# Minibinder variants against a putative Marseilleviridae kinase

The target was a putative serine/threonine protein kinase from Marseilleviridae.

Target sequence: MNSIIKVEAEGKTHIFRGKDDVQVQCKLDDWVDHKVQLLYPSTKQGEFVKVSRAYGTEEKPLEVEFYEHLKGTGLTPRLLRYGDVFCFRTIYEESGLVLDNKYCYFATELFGKSLEQLFGPSKCMVSSEELKKDKKKFDETFPPSKFPEEIRSGIRQIIARLSAMKVNHQDFHTGNILMDKYGTMKVIDFEVAELL

Starting binder sequence: SFKDKVLRYLFLAAEHGLKTLYVEIKDGEAEVEHNPDISDEAENLINLLVKAAKKESAKTGKDVEIEFKVEDGIIKKLKIIA

All structures and outcomes described here were predicted computationally, and none was measured.

## The two helices and the loop

The first mutant combined D4H and R8K in helix 1 with G73S in a loop. Binder D4 had rested against the like-charged target E58, and G73 had grazed target Q25. R8 had packed against target L62 and hydrogen-bonded to the backbone of target E191. The mutant ranked far worse than the start, which remained the working design. It could not be placed reliably on the target, and no single replacement could be blamed.

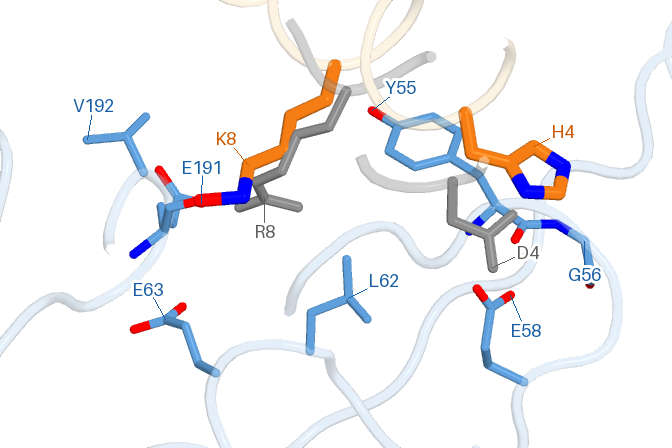
D4H and R8K, with old side chains in gray, new ones in orange, and target residues including E58, L62 and E191 in blue. Throughout, dashed lines are the polar contacts of just the one model drawn; a bond that most other predictions lack is treated as absent in the text.

Next came D4A, R8N and K51L, which altered the same two helix 1 residues and a helix 2 lysine that had hydrogen-bonded to target Q170 and formed a salt bridge with target E194. Together they were predicted to impair binding. The binder shifted, bringing its A4 and S1 to target E59. N8 kept the arginine's contacts, but L51 had no lasting partner. Losing the lysine's polar bonds may have contributed.

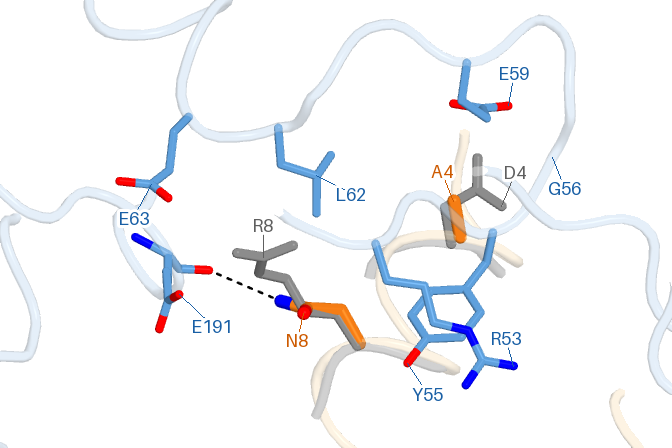
R8N and D4A beside target E59, L62 and E191.

R8K was then made alone, at the position touching target L62 and E191. It ranked worse. The lysine kept the backbone hydrogen bond but leaned on target Y55 instead of L62, so positive charge alone seemed unable to stand in for arginine's broad guanidinium group. The milder loss suggested that D4H, G73S or both had added to the first mutant's decline.

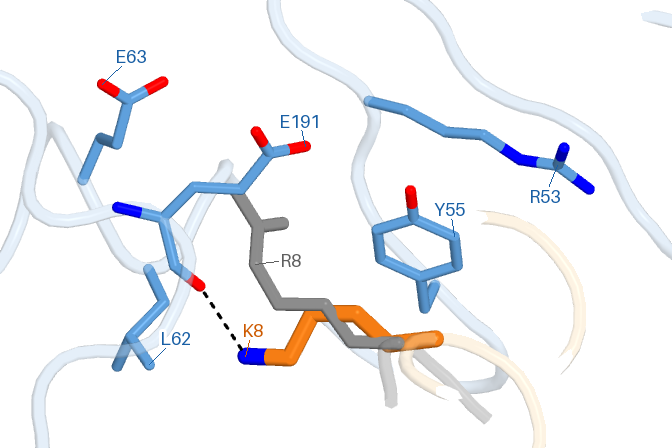
R8K among target Y55, L62 and E191.

In helix 2, N44L replaced an asparagine lying against target M125. This was expected to reduce affinity, and no dependable binding mode emerged. Leucine usually suits a methionine neighbor, but the polar amide may have been better suited to this spot.

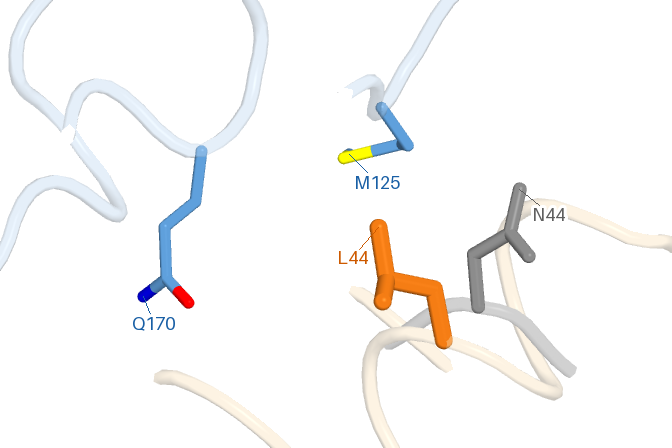
N44L near target M125 and Q170.

R8Q, K51E and K55A changed the arginine at target L62 and E191 along with both lysines that had paired with target E194. The combination ranked far worse, leaving the binder's placement uncertain. Removing three positive charges and adding a negative one plausibly suited this acidic surface poorly, though the individual effects were not separated.

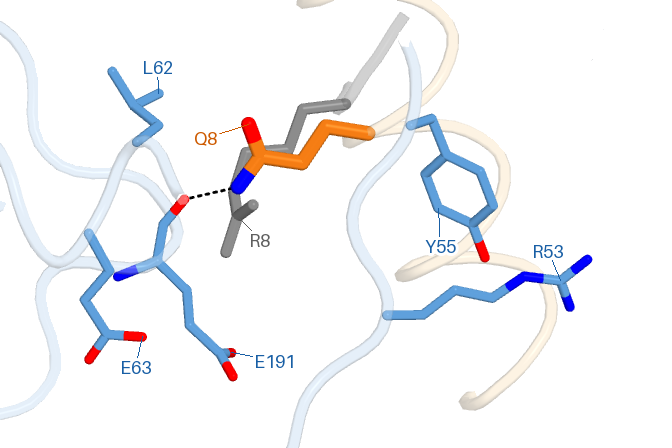
R8Q with target Y55, L62 and E191.

L7Y put an aromatic ring where the helix 1 leucine had touched target Y55. It was predicted to improve binding and became the working design. Y7 kept that contact and reached target G56, while binder F11 picked up target R53. The larger side chain may have helped seat the helix along this target loop.

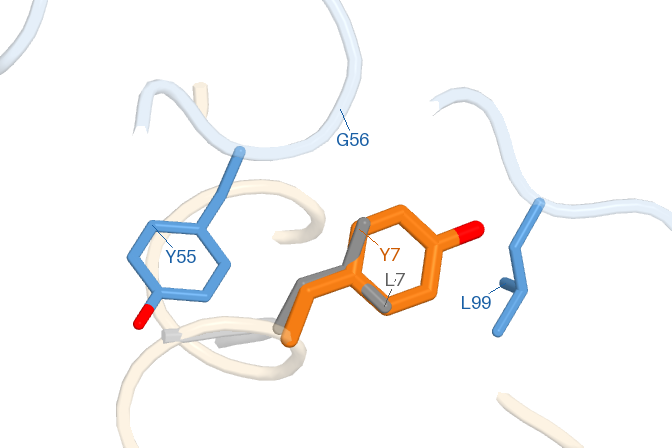
L7Y beside target Y55, G56 and L99.

On that background, L12P replaced a helix 1 leucine resting on target E191. A large reduction in affinity was expected. The proline made no persistent contact and the binder moved, separating its D4 from target G56 and its R8 from target Y55 and E58. Proline lacks the backbone NH needed for helical hydrogen bonding, so it probably distorted the helix.

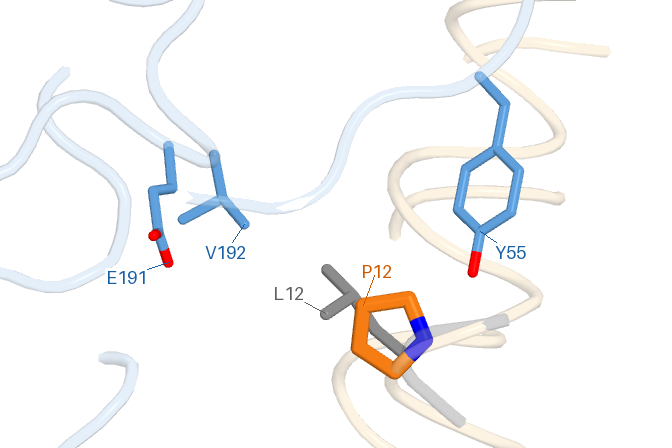
L12P near target Y55, E191 and V192.

## Strand 4 and the adjoining loop

I75V shortened a strand 4 side chain that had touched target Y92. The ranking was essentially unchanged, and the replacement was not kept. Valine contacted target Y92 and L97, suggesting that a smaller branched hydrophobic residue could serve equally well.

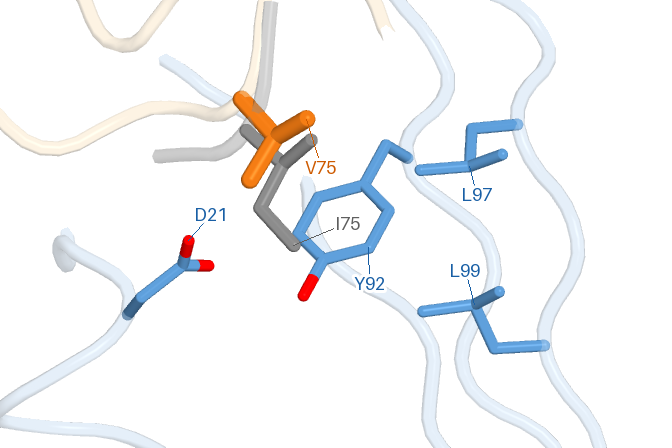
I75V with target Y92, L97 and L99.

G73N added a side chain to the loop glycine, which had no consistent target contact in the working design. The mutant ranked far worse and gave no trustworthy arrangement of the complex. Contacts did not explain this. The loop may need a backbone conformation that favors glycine, which would also fit the earlier mutant containing G73S.

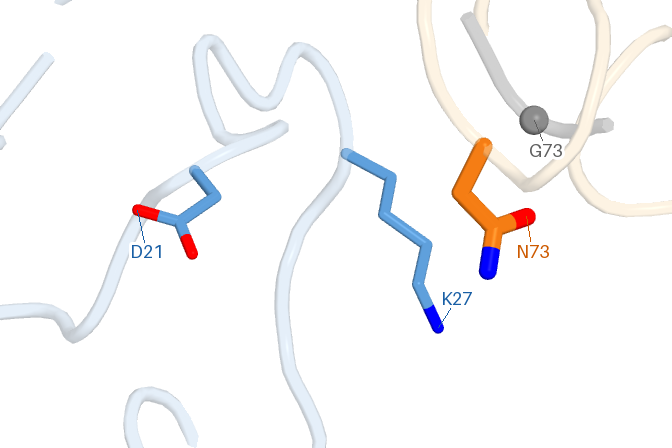
G73N near target D21 and K27.

## The helical face

R8S shortened the binder arginine, which by now packed against target Y55 and L62, formed a salt bridge with target E58 and hydrogen-bonded to the target E191 backbone. Binding was predicted to be severely impaired, and the binder's position could not be established. Serine was presumably too short to span these partners, and it offered no charge.

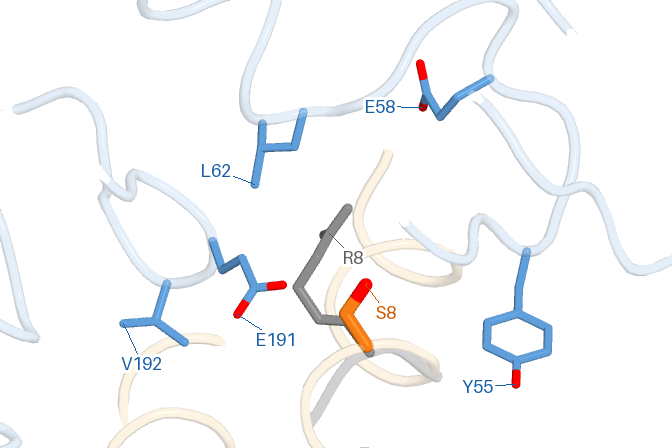
R8S among target Y55, E58, L62 and E191.

Y7F, L45K and I75Q were made together. Binder Y7 had touched target Y55 and G56, L45 target M125, and I75 target Y92. The mutant ranked about level with the working design and was set aside. All those contacts survived, with F7 adding target L97 and L99 and K45 adding target V192. The tyrosine hydroxyl appeared dispensable, although gains and losses could have canceled.

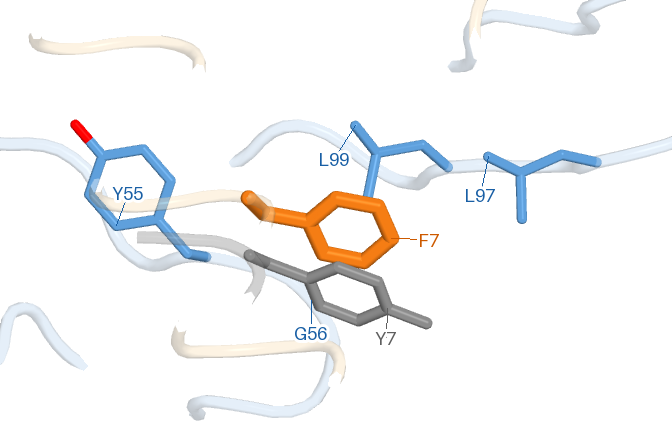
Y7F beside target Y55, G56, L97 and L99.

R8Y placed a ring where arginine had engaged target Y55, E58, L62 and E191. It ranked worse. Tyrosine held only target E191, through packing and a hydrogen bond. As the binder shifted, its D4 lost target G56 and T57, while its K51, D72 and I74 gained target Q170, V22 and I5, respectively. Those gains apparently could not make up for arginine's combination of reach, shape and charge.

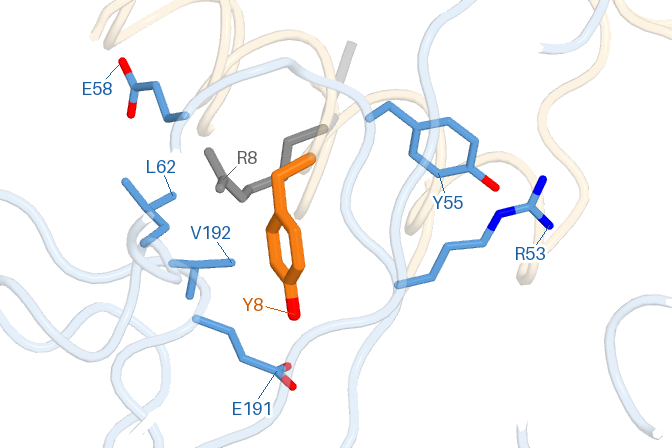
R8Y with target Y55, E58, L62 and E191.

L48Q introduced an amide where the helix 2 leucine had lain against target Q170 and V192. This was expected to reduce affinity sharply. No reliable complex was obtained, but a polar group would likely be a poor cover for the valine's nonpolar surface.

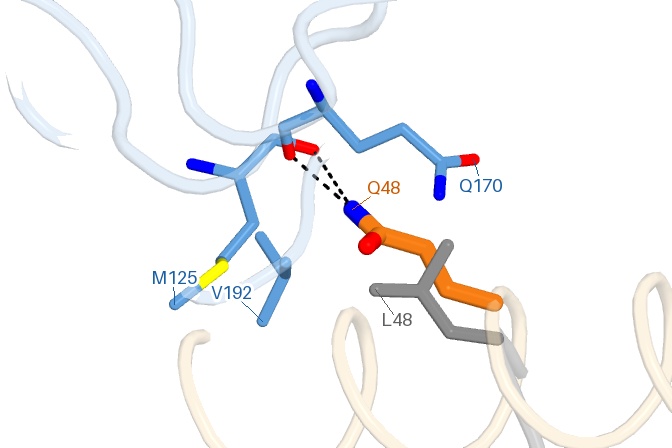
L48Q near target M125, Q170 and V192.

Earlier in the same helix, E41R reversed the charge of a residue that had only brushed target C124. The mutant ranked better and was carried forward as the working design. R41 packed against target M125 and formed a salt bridge with target D171, and binder I74 gained target I5. Arginine probably suited this site because its aliphatic stem could lie on the methionine while its charged tip met the aspartate.

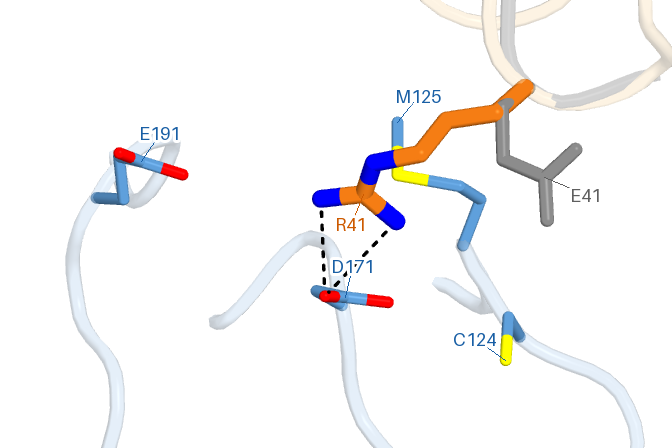
E41R beside target C124, M125 and D171.

## The scaffold and the interface rim

V6A, E24L and F68L changed helix 1, strand 1 and strand 3, at positions with no sustained target contact. The trio was predicted to improve binding, and all three joined the working design. The new residues likewise had no regular target partners. Elsewhere, binder D72 gained target V22, I74 gained target Q25 and K76 formed a salt bridge with target D21, while K51 lost its bridge to target E194. An indirect adjustment of the fold seemed plausible, but none of the three could be credited individually.

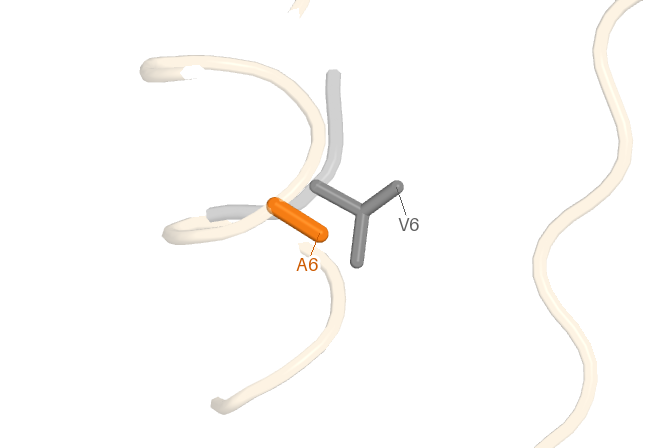
V6A, with no target residue close enough to be drawn.

D72N neutralized a loop aspartate that had touched target V22 and the like-charged target D21. Predicted affinity stayed about the same, so the aspartate was retained. N72 contacted only target V22. Any relief from repulsion may have been small, or offset by the lost packing.

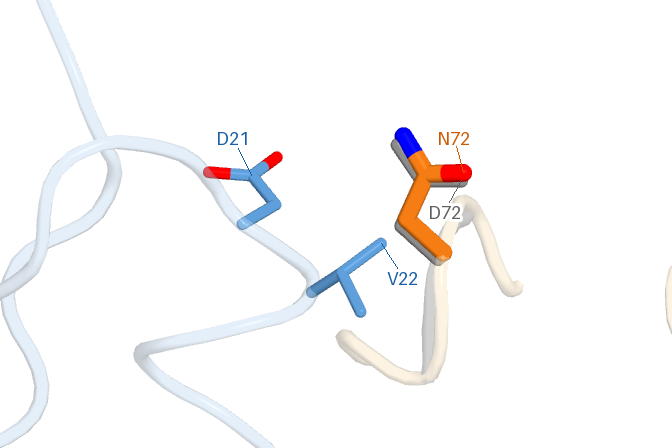
D72N next to target D21 and V22.

Y7L, R41K and E43R were combined. Binder Y7 had touched target G56, R41 had engaged target M125 and D171, and E43 had lacked a stable partner. The mutant ranked neither clearly better nor worse and was not adopted. L7 met target Y55 and L99, K41 kept both of the arginine's contacts, and R43 found no lasting one. The binder shifted, gaining salt bridges from K5 to target E194 and from K77 to target E94, plus packing of L78 on target Y92. Its D72 left target D21 and V22, and its I74 left target I5. Lysine seemed a workable substitute at position 41, and the new contacts may have compensated for losing the ring at position 7.

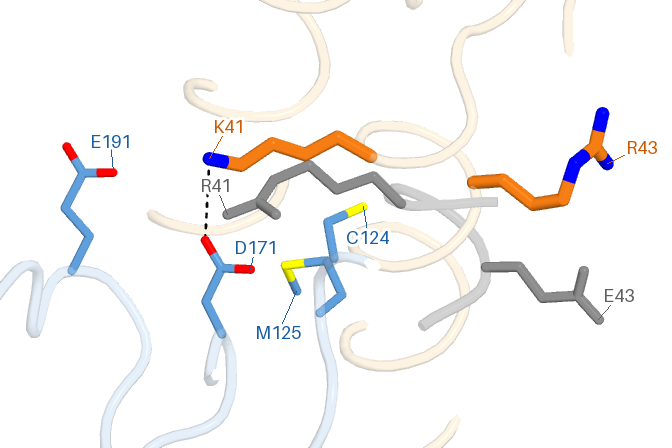
R41K and E43R with target C124, M125 and D171.

## The whole interface

The best design overall carried V6A, L7Y, E24L, E41R and F68L. It ranked far better than the start, and its interface was predicted with confidence.

Final binder sequence: SFKDKAYRYLFLAAEHGLKTLYVLIKDGEAEVEHNPDISDRAENLINLLVKAAKKESAKTGKDVEIELKVEDGIIKKLKIIA

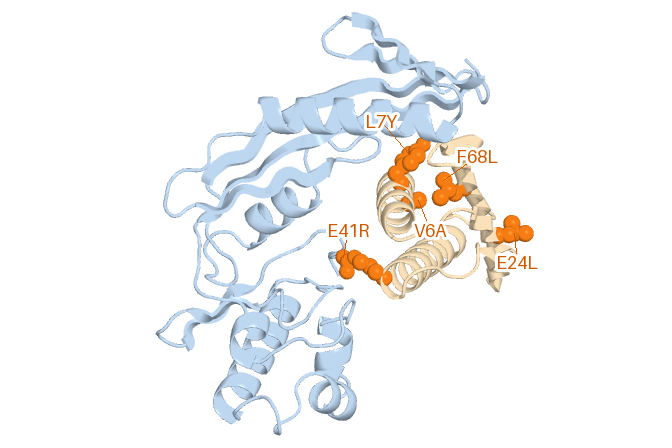
The final complex, with the target in pale blue, the binder in pale orange and the side chains that differ from the start as orange spheres.

On binder helix 1, the predictions favored arginine at position 8, where it lay against target Y55 and L62 and paired with target E58. Lysine, tyrosine and especially serine ranked worse. Tyrosine at position 7, beside target G56, beat leucine as a single replacement, although phenylalanine and leucine were both tolerated in combinations. Binder Y9, F11 and L12 supplied further packing.

On helix 2, they favored a long, positive side chain at position 41 facing target D171, asparagine over leucine at 44, and leucine over glutamine at 48, near target M125 and V192. On strand 4, the modelled interface used hydrophobic I74, I75 and L78 around target Y92 and L97, with binder K76 pairing with target D21 and E94. Positions 72 and 75 tolerated conservative changes.

The predictions argued against proline at position 12 in helix 1, against giving up the loop glycine at 73, and against stripping positive charge from the face that met the target's acidic residues.